Designing a minibinder for a Uma2 family endonuclease

The binder covers a stretch of strand, the face of a helix and several nearby loops on its target, a Uma2 family endonuclease from Luedemannella. All structures and binding effects here come from computation, not measurement.

The target sequence is MLPTLSDVLTQPFTLEYVAELSAADPEHRYELSRGTLTIMPPADDDHNAIVTELIVWLMTGRFTAREVLANSGIRTSRDDGGIGRSPDVMVRVPPREGSGRTVWLDPEDVLLVVEVVSSGSEDLDRIIKPREYAEAGVPWFWRVERDGEPTVMIHRLNGDTYDLVDIVALDELVIRPAPVLDA

The 67-residue starting binder is MSEKDLPAEVEYDPNSKTIYLKVAPGTPVDALLEIIKEIQEDIKEIVGGKKGNYRKRAKFPTKKKKR

Structure prediction before any mutation:
Amino acid sequence: MLPTLSDVLTQPFTLEYVAELSAADPEHRYELSRGTLTIMPPADDDHNAIVTELIVWLMTGRFTAREVLANSGIRTSRDDGGIGRSPDVMVRVPPREGSGRTVWLDPEDVLLVVEVVSSGSEDLDRIIKPREYAEAGVPWFWRVERDGEPTVMIHRLNGDTYDLVDIVALDELVIRPAPVLDA
Amino acid sequence: MSEKDLPAEVEYDPNSKTIYLKVAPGTPVDALLEIIKEIQEDIKEIVGGKKGNYRKRAKFPTKKKKR
Repeated sequence: MLPTLSDVLTQPFTLEYVAELSAADPEHRYELSRGTLTIMPPADDDHNAIVTELIVWLMTGRFTAREVLANSGIRTSRDDGGIGRSPDVMVRVPPREGSGRTVWLDPEDVLLVVEVVSSGSEDLDRIIKPREYAEAGVPWFWRVERDGEPTVMIHRLNGDTYDLVDIVALDELVIRPAPVLDA
Repeated sequence: MSEKDLPAEVEYDPNSKTIYLKVAPGTPVDALLEIIKEIQEDIKEIVGGKKGNYRKRAKFPTKKKKR
């Protein structure tokens, strides 16, 4: 006799299990939210080019390769087995002593999360994930819209929600000095 | 080789091409990968016009055989 779905949902998965899954299947990105695994399709080349451009630009300033991360995990909640997301770009504080194999970063170590909007997942990228990041206390959230010329929507945490503080074309943003992202 | 029914619920959103999956705790990773492979094959066979409500109950063999 298999357990019921109710029985299953009272024994939440761990983010370590999702990390093991991701290592076994590196061609897909996995996220976990309240007992549901999300398996995302591979990103297209335009998406990946935007991610690369942002990472290169961010590293022209004070940030190092250990602080600007692509496709890395953040734990946005400890509740109900955890919520784990893999934002397209993250900027974190410098890693602490000997911590270099952290799969799911603690949100208090994360300064910026960037999501590049994908077709068909607009509500996830525009509503659900920003809410999760804000509740986790991430100071900066950027959303890159790709309808037409790529445009970066820059948000700053204010209490437990984000304020939109700037809208700038990607090609104009990346010729500015890289940001400092202070708390 | 024995077969084990594990409760699994699958939803596929064809707009985002994203799979949402709920499985029993303790499902081995290799068994879950087989489920995911089956889901991806089934998705390729979905007739056009079908909504993003793809549901599946997964079956896969257990690995309790002798060495």

The binder's second strand pairs with target L37 and I39, while its first helix lies against target Y17, L21 and Y30. Each step makes replacements in the running best, initially this starting design.

1. Do P7→F and I19→V raise, lower or preserve predicted binding? Binder P7 grazes target L5, while I19 packs against target I39 and shares a backbone hydrogen bond with it. Predicted binding is preserved, and the running best stays. Both new residues keep those contacts, although binder Q40 loses its hydrogen bond to target H28. Valine, like isoleucine, suits a strand, which may explain the tolerance.

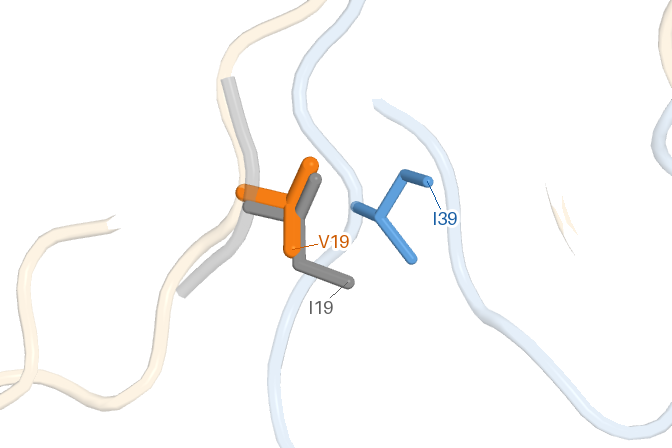
Binder I19→V beside target I39, with the old side chain gray, the new one orange and the target blue. Only one of the repeated predictions is pictured each time, with dashes for its possible hydrogen bonds; some don't hold up in repeat predictions, and the text doesn't count them.

2. Does a variant with P7→L, N15→D, T18→A and L21→F retain less computed affinity than the running best? Binder L21 pairs with the backbone of target L37; the other three touch the target only lightly. Yes, it is predicted to retain less, and is dropped. No reliable bound arrangement emerges. Phenylalanine may crowd the paired strands, but the four effects cannot be separated.

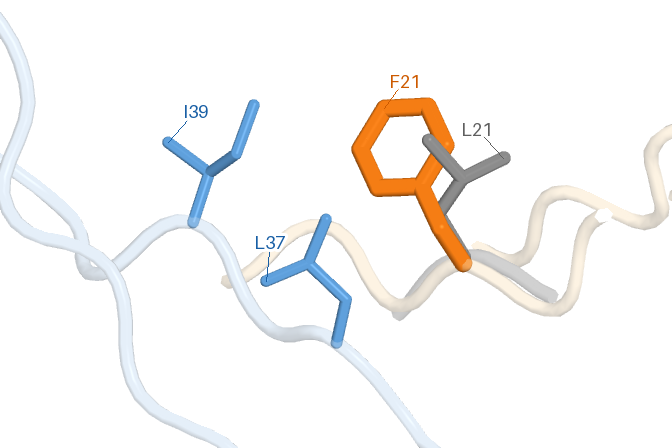
Binder L21→F with target L37 and I39.

3. Is a variant with P7→V and T18→N predicted to bind better or worse? Binder P7 brushes target L5, and T18 skims target T38 through P41. Better, by prediction, and this becomes the running best. V7 makes no lasting target contact, whereas N18 settles against target T38. That closer fit may help, though neither replacement is tested alone.

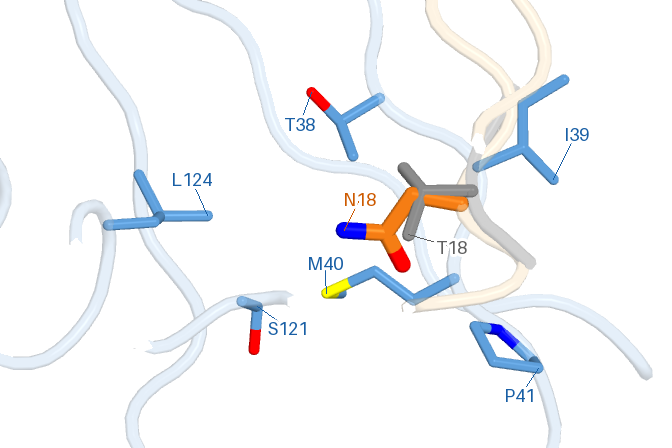
Binder T18→N with target T38 through P41, S121 and L124.

4. Are Q40→E and F60→Y expected to make a weaker or stronger partner? Binder Q40 hydrogen-bonds to target H28, and F60 has no regular target contact. Stronger, the prediction suggests, and both are carried forward. E40 keeps the bond and also packs against H28, while Y60 stays off the target. Binder E9 gains packing and a hydrogen bond with target L5. A carboxylate is a good partner for histidine, so E40 plausibly contributes.

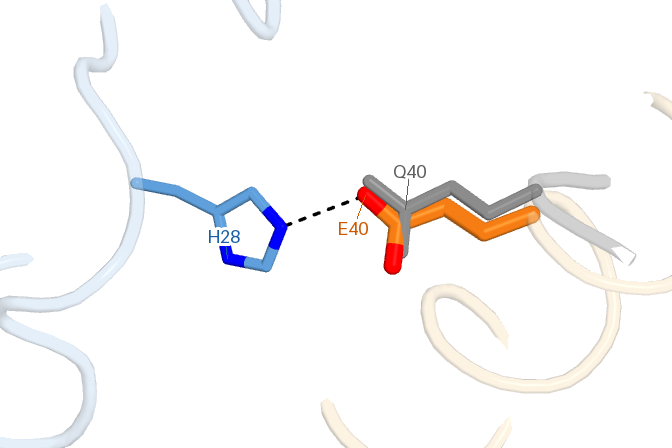
Binder Q40→E beside target H28.

5. How do A8→W, K17→W, V23→E and A24→L alter modelled recognition? Binder K17 rests on target P41 and V23 on target F13; both alanines graze the target's N-terminal segment. Predicted recognition worsens sharply, so the variant is discarded. The binder shifts. W17 spreads over target I39, M40 and P41, but E23 leaves F13, and binder E9 and S16 lose contacts. Putting a charge against an aromatic patch is one likely cost.

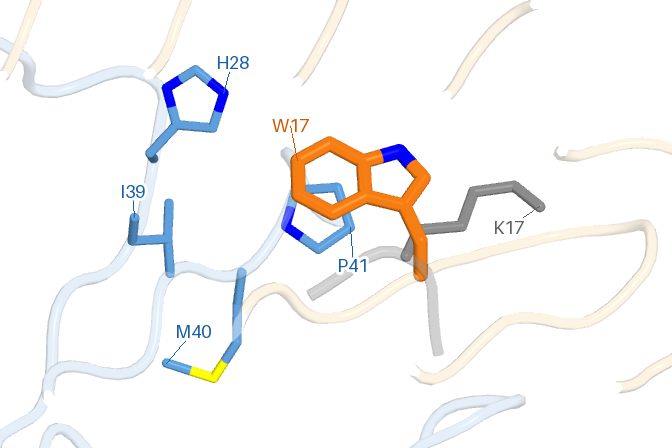
Binder K17→W with target H28, I39, M40 and P41.

6. Is it true that E9→M, A24→G, P28→K and V29→L would impair modelled recognition? Binder E9 hydrogen-bonds to the backbone of target L5, and V29 packs on target Y17, E20 and L21; A24 and P28 make only glancing contacts. True, recognition is predicted to suffer, and the running best stays. M9 and G24 lose touch with the target, K28 still grazes Y17, and L29 keeps only target L21. Compact valine may fit this helix face better.

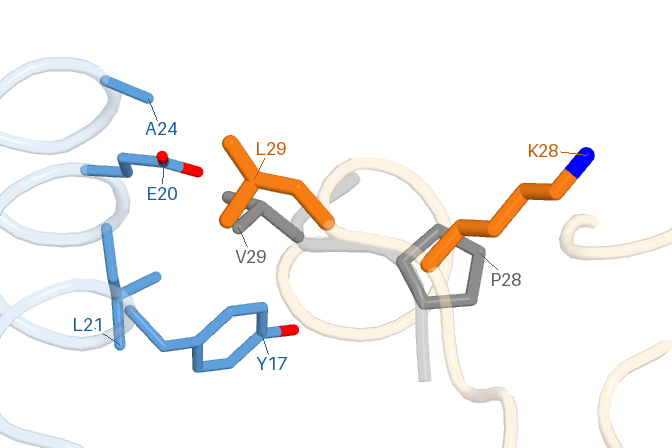
Binder V29→L and P28→K with target Y17, E20, L21 and A24.

7. Do L21→H and L32→R raise, lower or preserve computed binding? Binder L21 pairs with and packs on target L37, while L32 sits against target F13, Y17 and L21. They lower predicted binding greatly and are not kept. The model finds no dependable placement for the binder, probably because polar and charged groups replace two leucines on a hydrophobic surface.

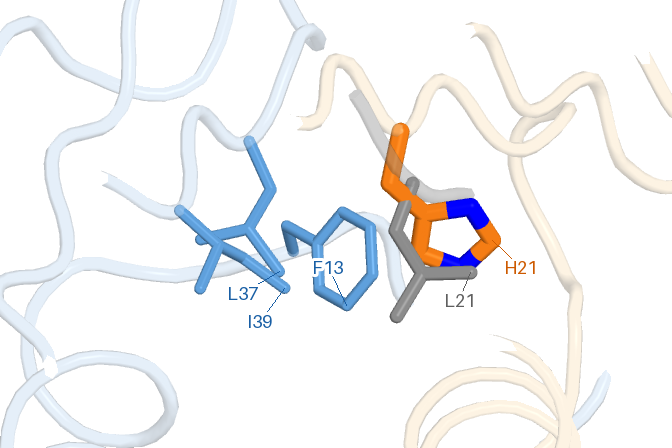
Binder L21→H with target F13, L37 and I39.

8. Does a variant with A8→F, E9→W, S16→T and L21→H retain less predicted affinity? Binder A8 and E9 touch target L5, S16 lies on target G120 and S121, and L21 pairs with target L37. Yes, far less is expected, and it is set aside. Again the complex is too uncertain to read. The histidine shared with step 7 is a suspect, although two bulky aromatics arrive with it.

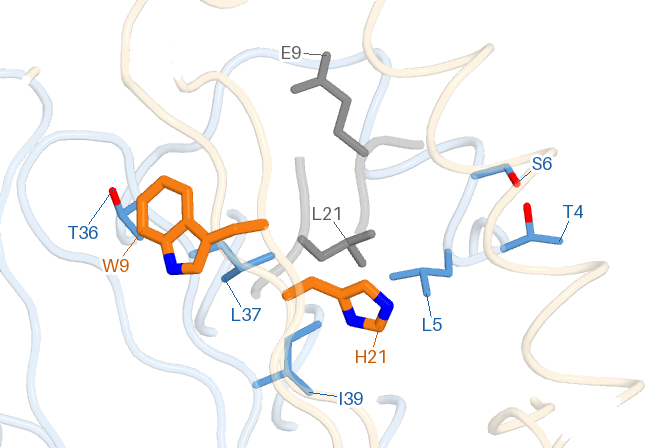
Binder L21→H and E9→W with target T4, L5, S6, T36, L37 and I39.

9. Is a variant with N18→T, Y20→F, P25→S and P28→S predicted to bind better or worse than the running best? Binder N18 contacts target T38, Y20 covers target T36 and T38, P25 lies on target V8, L9 and Q11, and P28 grazes target Y17. Better, as modelled, and all four are adopted. T18 meets target M40, F20 adds target L124, S25 just brushes target P12, and the S28 backbone hydrogen-bonds to Y17. Binder L21 gains target I39 and V23 gains P12, while binder E9 leaves L5 and S16 leaves G120. Removing the prolines may let the loop settle; serine also has the backbone NH that proline lacks.

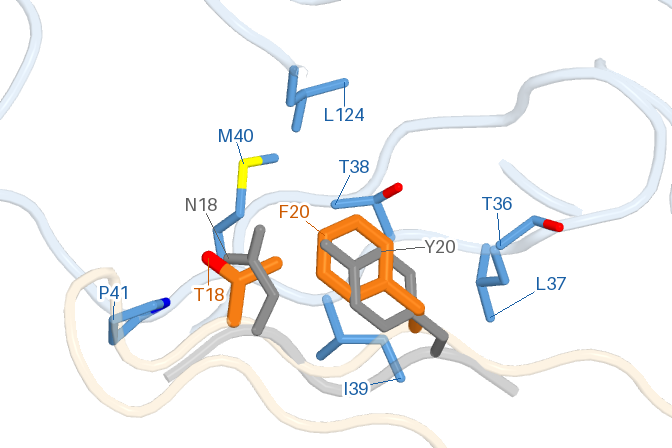
Binder Y20→F and N18→T with target T36 through P41 and L124.

10. Are V7→L, N15→R, F20→Y and G48→P expected to make a weaker or stronger partner? Of these binder residues, only F20 holds steady contacts, with target T36, T38 and L124. A stronger one is predicted, and it becomes the running best. R15 reaches target G120, Y20 keeps the threonines but gives up L124, and L7 and P48 stay off the target. Arginine's reach or a stiffer loop at P48 could help, but the contacts do not settle it.

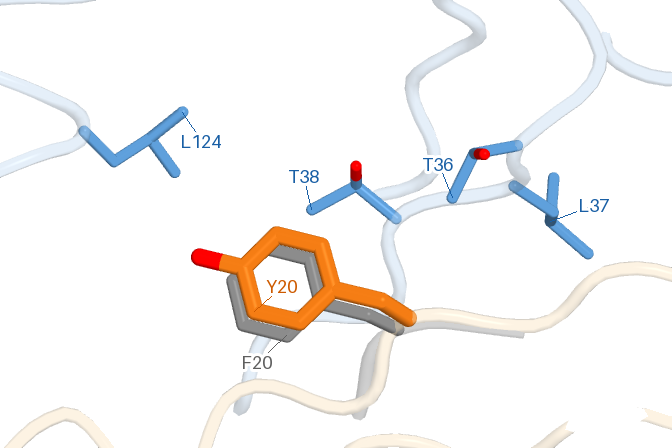
Binder F20→Y with target T36, L37, T38 and L124.

11. How do R15→H, K17→F, A24→F and L33→F alter computed recognition? Binder R15 touches target G120, K17 target P41, and L33 target L21 and D25; A24 has no stable contact. Recognition worsens greatly in the prediction, and none is kept. No trustworthy docking remains. Added rings may overcrowd the interface, perhaps where binder position 33 meets the target helix.

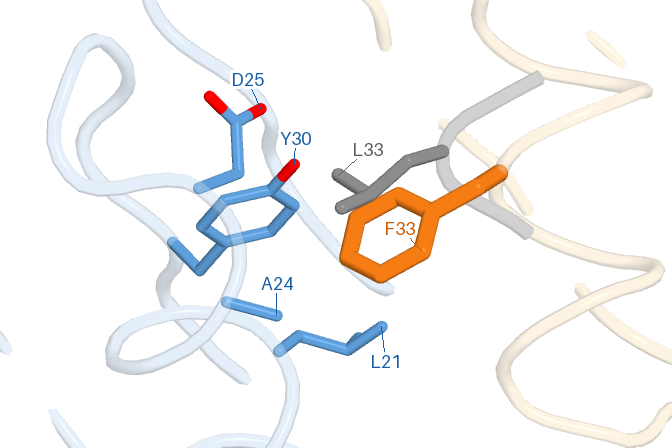
Binder L33→F with target L21, A24, D25 and Y30.

12. Is it true that L21→I and S25→F would impair modelled recognition? Binder L21 packs on target L37 and I39, and S25 skims target P12. True, a large loss is predicted, so the running best stands. I21 keeps the backbone bond and the I39 contact but no longer packs on L37. F25 reaches target L9 and Q11, while binder R15 and T18 lose their contacts. Isoleucine's earlier branch point may fit poorly, or phenylalanine may displace the loop.

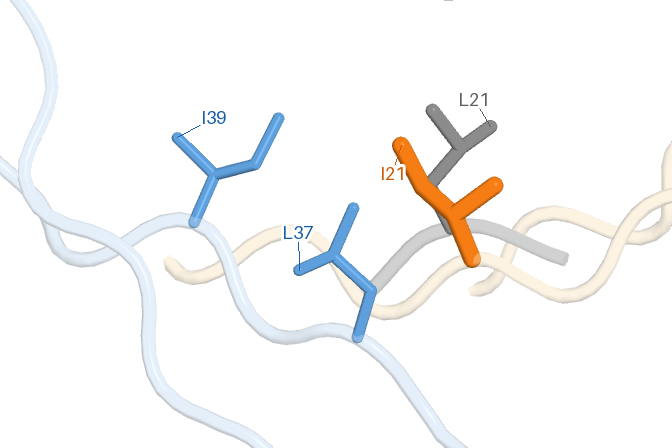
Binder L21→I with target L37 and I39.

13. Do R15→E and K22→S raise, lower or preserve computed binding? Binder R15 lies against target G120, and K22 against target T36. They roughly preserve predicted binding and are not carried forward. E15 still touches G120, and S22 trades packing for a hydrogen bond to T36. Positive charge therefore seems dispensable at both positions.

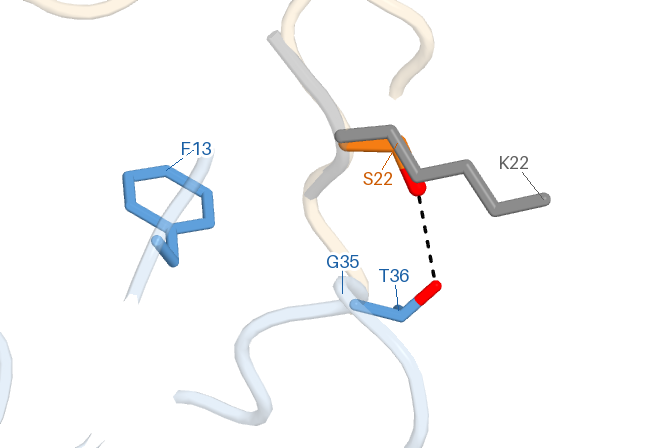
Binder K22→S with target F13, G35 and T36.

14. Does a variant with L7→P and E40→D retain less modelled affinity? Binder L7 has no persistent target contact, while E40 hydrogen-bonds to target H28. Yes, much less by prediction, and it is rejected. P7 also stays clear of the target, and D40 now only grazes H28. Aspartate has the same charge but is one carbon shorter, so reach may matter. Proline could also disturb the binder's first strand, though the starting design has it.

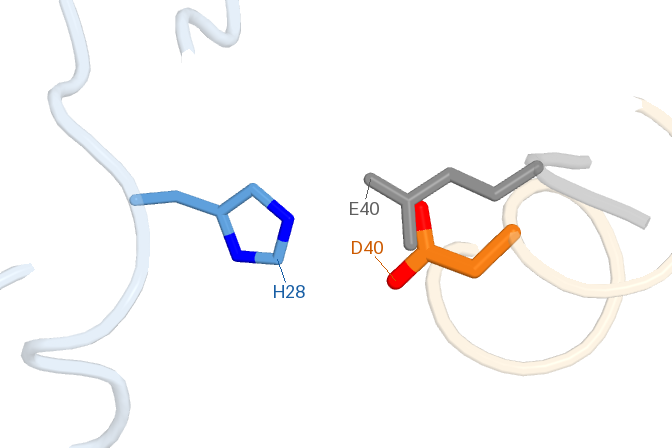
Binder E40→D beside target H28.

15. Is a variant with I19→V and L33→P predicted to bind better or worse? Binder I19 pairs with target I39, and L33 packs on target L21 and D25. Far worse, the model indicates, so the running best is unchanged. V19 keeps its contacts, but P33 leaves the target and the binder shifts. Binder L21 loses target I39, and T27 loses its bond to target Y17. Since step 1 tolerates V19, the likelier cause is proline disrupting the helix.

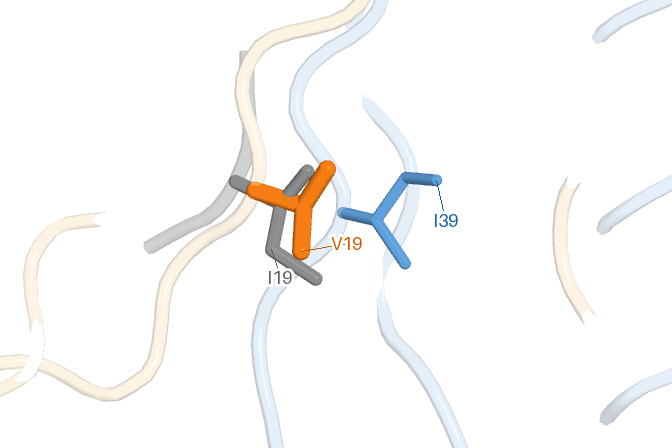
Binder I19→V beside target I39.

16. Are K22→N and G26→V expected to make a weaker or stronger partner? Binder K22 packs on target T36, and G26 brushes target P12. Apparently neither: predicted binding is about the same, and the running best remains. N22 adds a hydrogen bond to T36, and V26 packs on target P12 and Y17. These contacts may merely offset the costs of displacing water and losing glycine's flexibility.

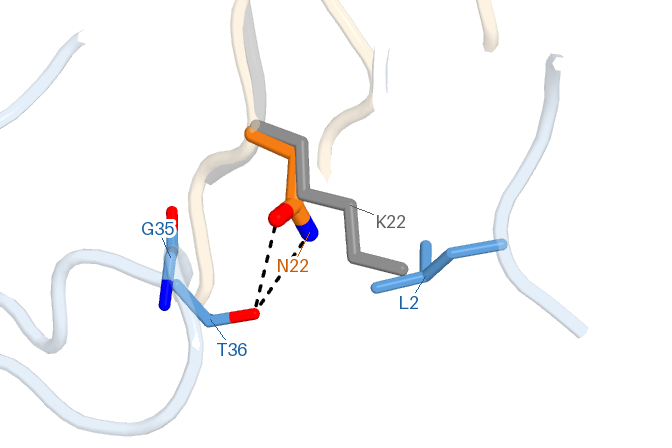
Binder K22→N with target L2, G35 and T36.

17. How do T18→I, Y20→T, L21→I and E40→D alter modelled recognition? Binder T18 contacts target M40, Y20 target T36 and T38, L21 target L37 and I39, and E40 target H28. Predicted recognition worsens, and the variant is dropped. I18 adds T38, I21 keeps its contacts and D40 manages the hydrogen bond. However, T20 only skims the target strand, and binder R15 and K22 lose their contacts. The missing aromatic ring is a plausible cause, though not an isolated one.

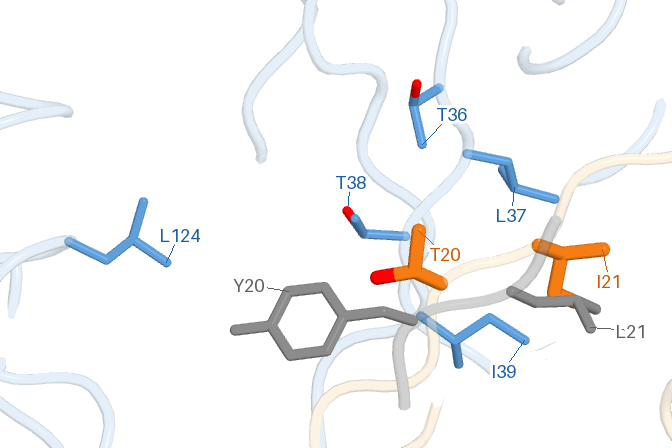
Binder L21→I and Y20→T with target T36 through I39 and L124.

The overall best is the design from step 10, with a confidently modelled interface and far better predicted binding than the start. It carries P7→L, N15→R, P25→S, P28→S, Q40→E, G48→P and F60→Y.

Its sequence is MSEKDLLAEVEYDPRSKTIYLKVASGTSVDALLEIIKEIEEDIKEIVPGKKGNYRKRAKYPTKKKKR

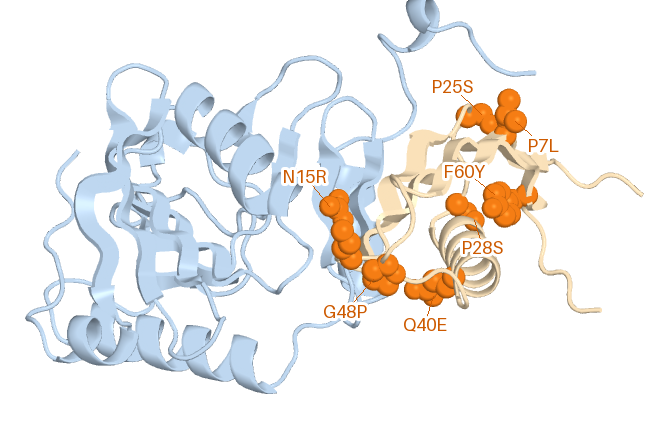
The final complex, with the target pale blue, the binder pale orange and side chains that differ from the start as orange spheres.

For this target, the predictions favor a binder strand whose positions 19 and 21 pair with the backbone of target I39 and L37. Binder position 19 accepts isoleucine or valine, 20 suits an aromatic ring over target T36 and T38, and 21 does best as leucine. Every variant replacing that leucine fares worse, though always alongside other changes.

They also favor aliphatic side chains at binder V23, V29, L32, L33 and I36, covering target F13, Y17, L21 and Y30. The binder loop does well with serines at 25 and 28, and with the backbones of 27 and 28 bonding to target Y17. Glutamate is the preferred partner for target H28 at binder position 40, while 15 and 22 tolerate varied polar residues.

The changes to avoid appear to be charges on the hydrophobic patch, proline within the contacting helix, a shorter acid at 40, and several bulky rings added at once.